Engineer: The target is an aldehyde-activating protein from Hydrogenophaga: MKSFTGGCLCGAIRYEITAEAGPSRICWCRDCQKISSNGTVNVIFPSDAIQITGAPGQHEKTADSGNTVTRRFCPSCGSQLFSDSSGRPGLTVVRVGTLDEPSAVRPTTNIWVASAPSWACVDPSLEQFEGAPVVAPQPKT

The starting binder is a nanobody, numbered sequentially along its chain: DVQLVESGGGLVQPGGSLRLSCAASESLPSNALIAWYRQGPGEQRELVAVIFSDTYANYADSVKGRFTISRDNAKNMVYLLMSNLRPEDTAVYYCNREGFGPWGQGTQVTVSS

Folding the sequences together gives this model.
Amino acid sequence: MKSFTGGCLCGAIRYEITAEAGPSRICWCRDCQKISSNGTVNVIFPSDAIQITGAPGQHEKTADSGNTVTRRFCPSCGSQLFSDSSGRPGLTVVRVGTLDEPSAVRPTTNIWVASAPSWACVDPSLEQFEGAPVVAPQPKT
Amino acid sequence: DVQLVESGGGLVQPGGSLRLSCAASESLPSNALIAWYRQGPGEQRELVAVIFSDTYANYADSVKGRFTISRDNAKNMVYLLMSNLRPEDTAVYYCNREGFGPWGQGTQVTVSS
């Protein structure tokens, strides 16, 4: 069983995660750009594996998908820490930059690349999706 | 690229058991998150179980102790063993990578006397 630790810039919010890491992706949707001024580097964990010390603030927004996205942050220093989507109940996204050892996860995919600004450095060696990362059979040609 | 196909559903009496299968068309990385969701009539799709690795799984409270998710990486299969089934477990069951769409056809489980 792996464990991860992290927290906000000021130390008021800390977390411990006792789980294997799920996928790590760089999201370029406009909401992610507004929270990070760039792509946001994320990693997925089961929500109940995350133990949080401190009291994060919350903000909810309806995403383009129709899902409600809740973003949690440190109200003292502003660090973005987590997000949850009504489309992925029981799963929580953690901002990789808030991990104590961010190199412990490696992003493999860029998503929502169609929204990336022209100056963005989107690593061409990673898998890329114009929008959400979907696995779909192609229609018959 | 990876397609996930659900199977193994059927009609079963309360208290019965079924094993659902999720067949992947290609090898999945060991850290790929595979989840079973279900959707009952007029309900939203809800997470039932998720597996990250051979040794780590998480379950919705409503199914803890009754359902077991497992994976066989050599066969590219994920299974959901459902025991002590109840009428409220009646739903279309879907497996999906990370809960994203598009979703497959699913497999119907009906628990009825």

How does it sit?

Analyst: All structures and binding outcomes here are predictions, not measurements. The binder's F52 rests against target A21, G22, F45, P46 and L91, while its L33 and L47 meet target L91 and P89, respectively. In CDR3, E98 pairs with target R25.

Engineer: In CDR2, F52 covers that patch and Y56 touches target M1, A19 and P46. If I introduce F to N at position 52 and Y to L at 56, does binding go down?

Analyst: Yes, predicted binding drops, and no reliable pose emerges. Losing aromatic packing may be responsible.

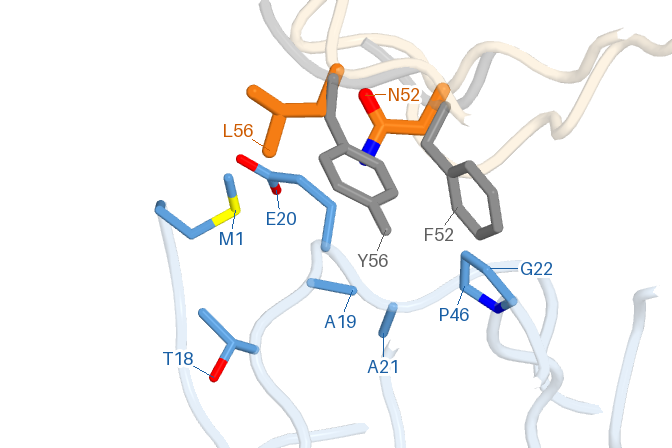
F to N at 52 and Y to L at 56, overlaid on the earlier pose, with old side chains gray, new ones orange and target residues, including A21 and P46, blue. Only one of the repeated predictions is pictured each time, with dashes for its possible hydrogen bonds; the text counts only contacts that most of the models share.

Engineer: In CDR3, F100 touches target P133, while P102 has no lasting contact. With F to W at position 100 and P to M at 102, would binding strengthen?

Analyst: No, it is predicted to stay about the same. The pose shifts and W100 meets target V134, apparently trading one nonpolar contact for another. M102 remains unengaged.

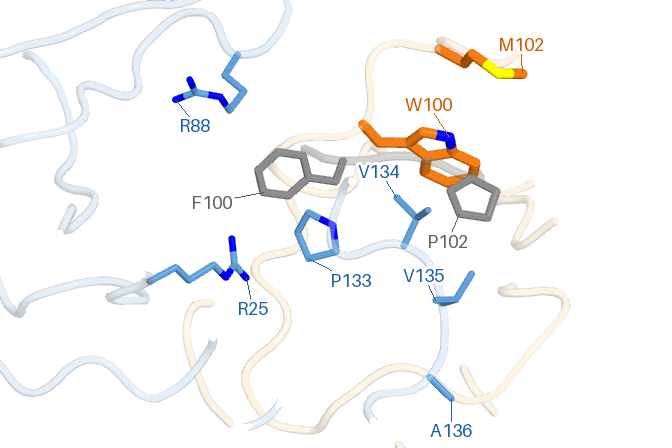
F to W at 100 and P to M at 102, with target P133 and V134.

Engineer: Would F to R at position 52, on the target's P46 patch, and E to T at 98, against target P23 and R25, disrupt binding?

Analyst: Yes, modelled binding weakens, with no dependable pose. Placing a charge on a nonpolar patch is one plausible cause.

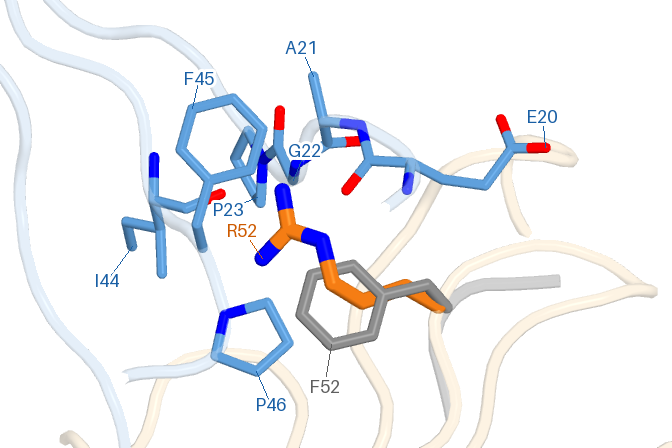
F to R at 52, overlaid on the earlier pose near target G22, P23 and P46.

Engineer: CDR2's N58 grazes target P46, and E98 forms a salt bridge with target R25. If I introduce N to H at position 58 and E to D at 98, does binding fall?

Analyst: No, predicted binding rises sharply, making this the current lead. In a shifted pose, H58 lies against target P46 and hydrogen-bonds to D48, while the shorter D98 keeps the bridge. Histidine's polar ring may suit that mixed surface, though neither mutation is isolated.

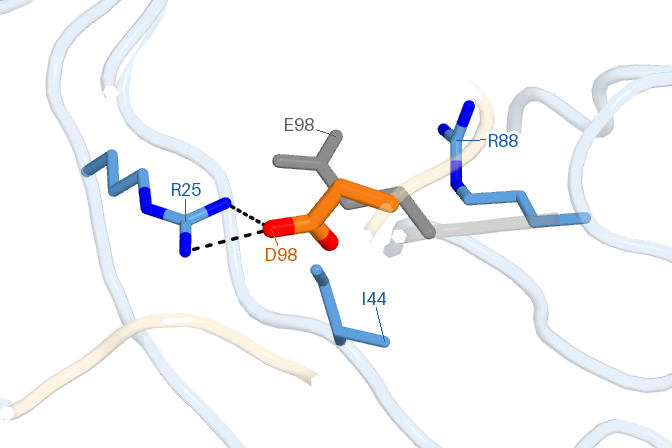
E to D at 98 near target R25 and R88, with the old binder overlaid on the new pose.

Engineer: If the binder carried H to K at position 58 and D to W at 98, replacing those partners of target D48 and R25, would binding get stronger?

Analyst: No, it is expected to weaken greatly, and the pose becomes uncertain. Lysine may not reproduce the ring's fit, and tryptophan may be too bulky.

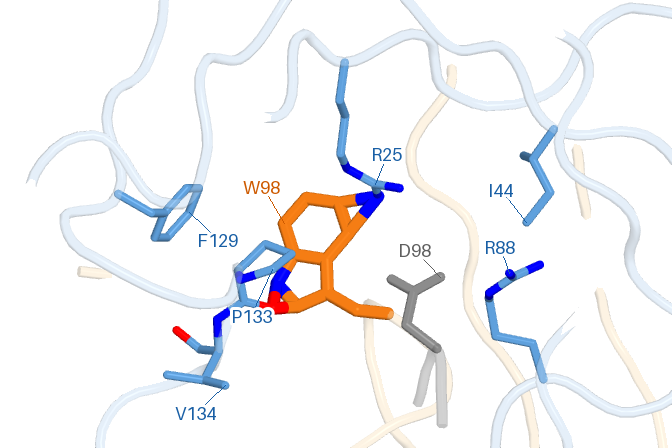
D to W at 98, with target R25, I44 and R88.

Engineer: CDR1's N31 hydrogen-bonds to target T109; the binder's Y56 touches target E20 and bonds to its backbone. Would N to D at position 31 and Y to N at 56 disrupt binding?

Analyst: No, computed binding improves, and this becomes the current lead, retaining H58 and D98. D31 keeps target T109, touches P23, and adds a salt bridge and backbone hydrogen bond with R25. N56 bonds to target A21's backbone, and D98 gains a backbone hydrogen bond with target R88. Better polar pairing probably helps.

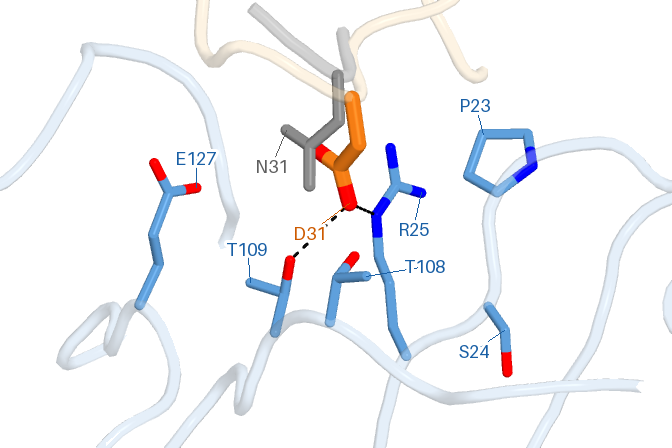
N to D at 31, with target P23, R25 and T109.

Engineer: D98 engages target R25 and R88, and F100 covers target A132 through V134. With D to A at position 98 and F to I at 100, does binding go down?

Analyst: No, it holds steady in the prediction. A98 only skims the target, I100 keeps target P133, and binder S27 gains a backbone bond with target A136. The bridge from 98 seems dispensable here.

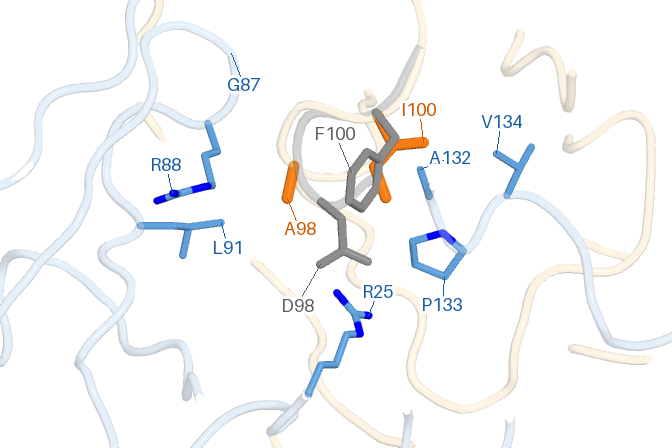
D to A at 98 and F to I at 100, with target R25, R88 and P133.

Engineer: CDR1's P29 nestles against target F129 and P133 through V135; CDR3's G99 brushes target N67, G87 and R88. Would P to L at position 29 and G to I at 99 strengthen binding?

Analyst: No, predicted binding weakens instead. I99 takes over target P133 from position 29, while binder Y37, R97 and F100 lose contacts. The added bulk may displace neighbours.

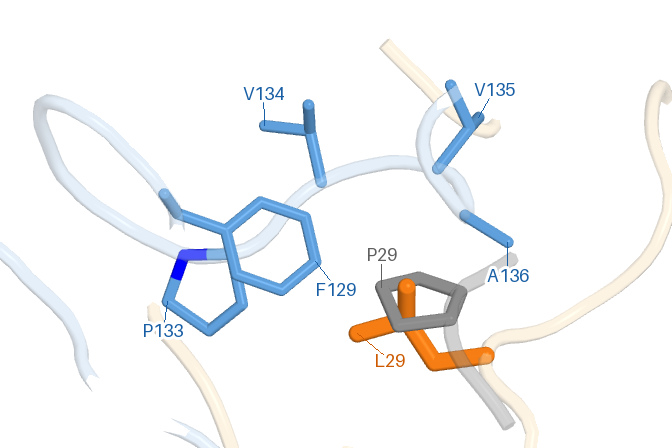
P to L at 29, with target F129, V134 and V135.

Engineer: Would P to H at position 29, on that nonpolar patch, and D to N at 98, beside the target's arginines, disrupt binding?

Analyst: Yes, modelled binding suffers. H29 bonds to target E127 but leaves P133 through V135, N98 lacks the salt bridge, and D31 loses target T109. These losses may add up.

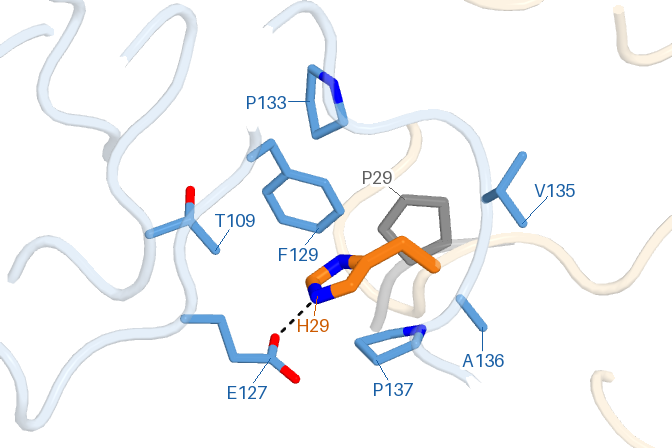
P to H at 29, with target E127 and F129.

Engineer: H58 holds target P46 and D48, while G99 lightly meets the target's R88 loop. If I introduce H to I at position 58 and G to D at 99, does binding drop?

Analyst: Yes, steeply, by prediction. I58 keeps target P46 but cannot bond to D48, which may outweigh D99's new hydrogen bonds to target N67 and S85.

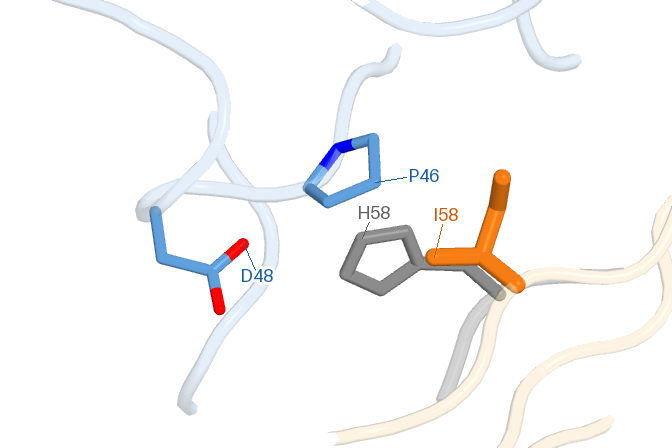
H to I at 58, with target P46 and D48.

Engineer: In CDR1, E26 grazes target V135, and D31 engages target P23, R25 and T109. Would E to V at position 26 and D to L at 31 tighten binding?

Analyst: No, computed binding is about unchanged. V26 has no stable partner, and L31 keeps only the backbone bond with target R25, suggesting that charge at 31 is optional.

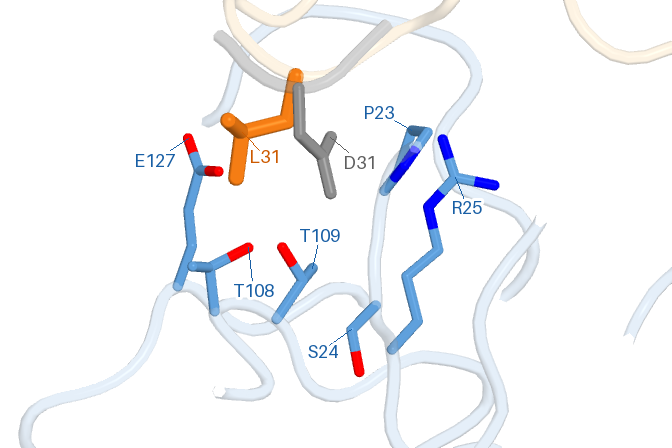
D to L at 31, with target R25 and T109.

Engineer: F52 now covers target G22, P23 and P46, and H58 meets target P46 and D48. Would F to T at position 52 and H to V at 58 disrupt binding?

Analyst: Yes, the predicted loss is large. T52 scarcely reaches target P23, and V58 keeps target P46 without the D48 bond. Both losses probably matter.

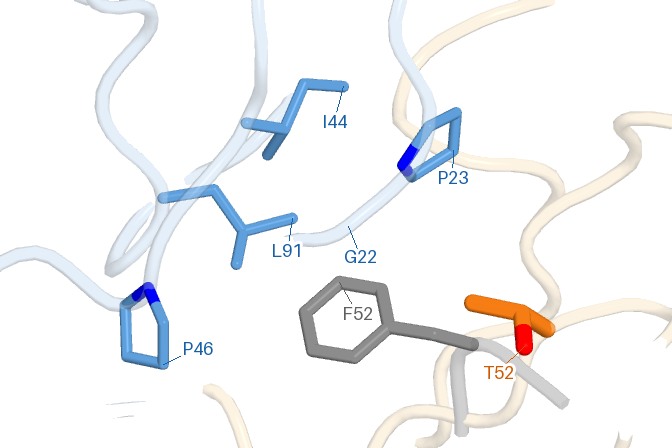
F to T at 52, with target G22, P23 and P46.

Engineer: CDR1's S27 skims target V135 and A136, and D31 pairs with target R25. With S to N at position 27 and D to E at 31, does binding decline?

Analyst: No, modelled binding holds. E31 preserves the salt bridge, and N27's backbone bond with target A136 may offset the hydrogen bonds lost at 31.

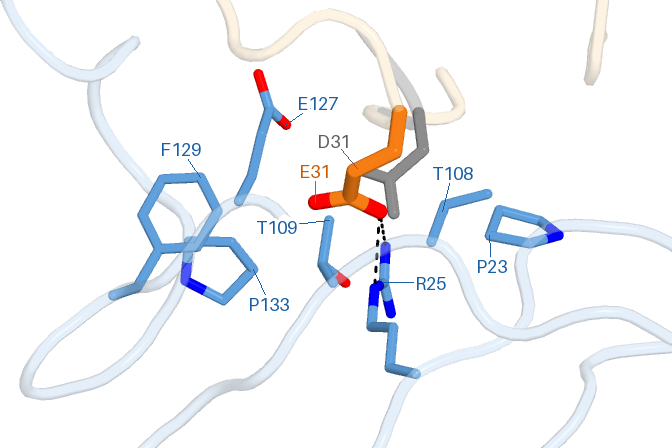
D to E at 31, with target R25 and T109.

Engineer: Would binding strengthen with S to N at position 27, near target A136, and F to L at 52, on the target's P46 patch?

Analyst: No, it is expected to stay similar. N27 again bonds to target A136, and L52 contacts target E20, G22 and P46. A sizeable hydrophobic side chain seems sufficient there.

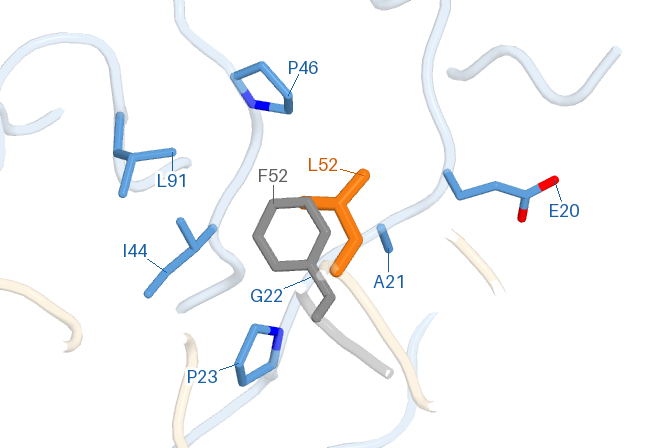
F to L at 52, with target E20, G22 and P46.

Engineer: CDR2's T55 hardly reaches target E20, and G99 brushes the target's R88 loop. Would T to L at position 55 and G to P at 99 disrupt binding?

Analyst: No, predicted binding looks undisturbed. L55 finds no regular partner, P99 meets target P133, and D98 forms a salt bridge with target R88, perhaps balancing contacts lost by binder Y37 and F100.

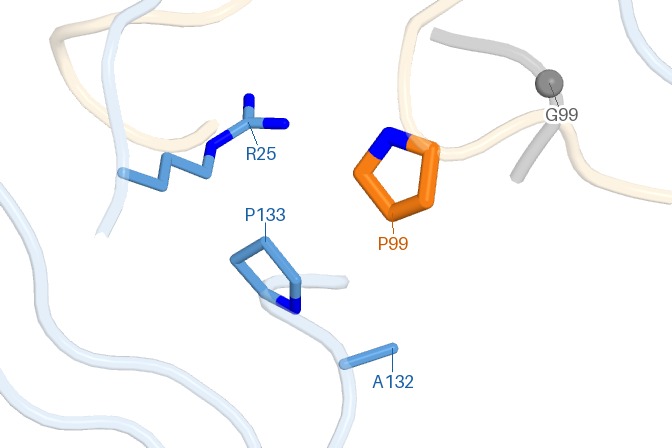
G to P at 99 near target A132 and P133, with the old binder overlaid on the new pose.

Engineer: P29 sits on the target's F129 patch, and S30 hydrogen-bonds to target E127. If I introduce P to N at position 29 and S to T at 30, does binding go down?

Analyst: No, computed binding stays level. N29 only grazes target F129, T30 loses its partner, and D98 forms a salt bridge with target R88. The contacts don't readily explain this tolerance.

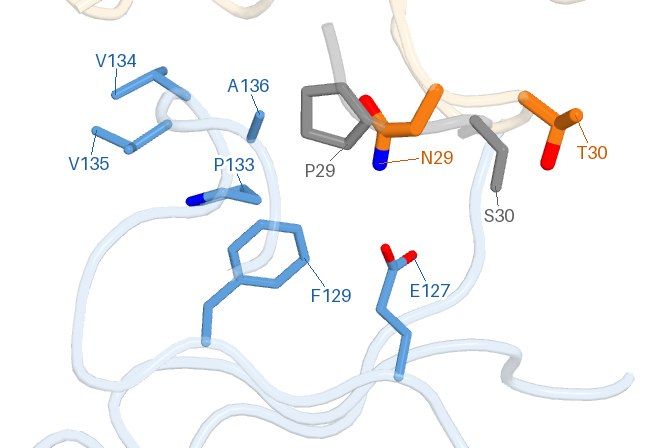
P to N at 29 and S to T at 30, with target E127 and F129.

Engineer: Which candidate is best overall?

Analyst: The current lead, carrying D31, N56, H58 and D98, has a confidently modelled interface and is predicted to bind far better than the start: DVQLVESGGGLVQPGGSLRLSCAASESLPSDALIAWYRQGPGEQRELVAVIFSDTNAHYADSVKGRFTISRDNAKNMVYLLMSNLRPEDTAVYYCNRDGFGPWGQGTQVTVSS

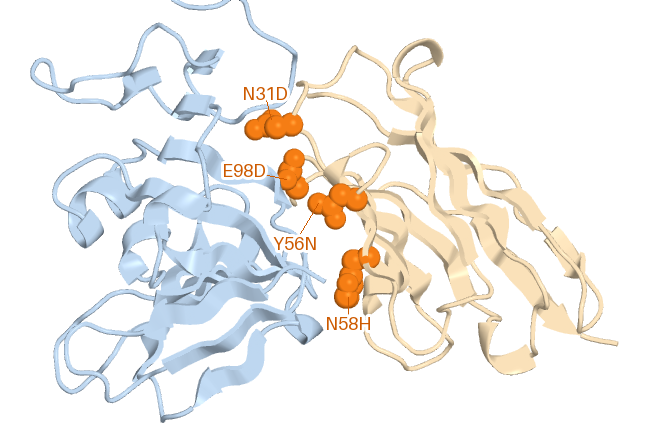
The final complex, with the target pale blue, the binder pale orange and mutated side chains as orange spheres.

Engineer: What does this target want from a binder?

Analyst: The predictions favor histidine at binder position 58, spanning target P46 and D48, and a large hydrophobic residue, phenylalanine or leucine, at 52. Acidic residues at 31 and 98 suit target R25, though either appears replaceable while the other remains. Because mutations come in pairs, individual blame is tentative, but the predictions argue against small polar or charged residues at 52, aliphatic residues or lysine at 58, tryptophan at 98, and added bulk at 29 and 99 together.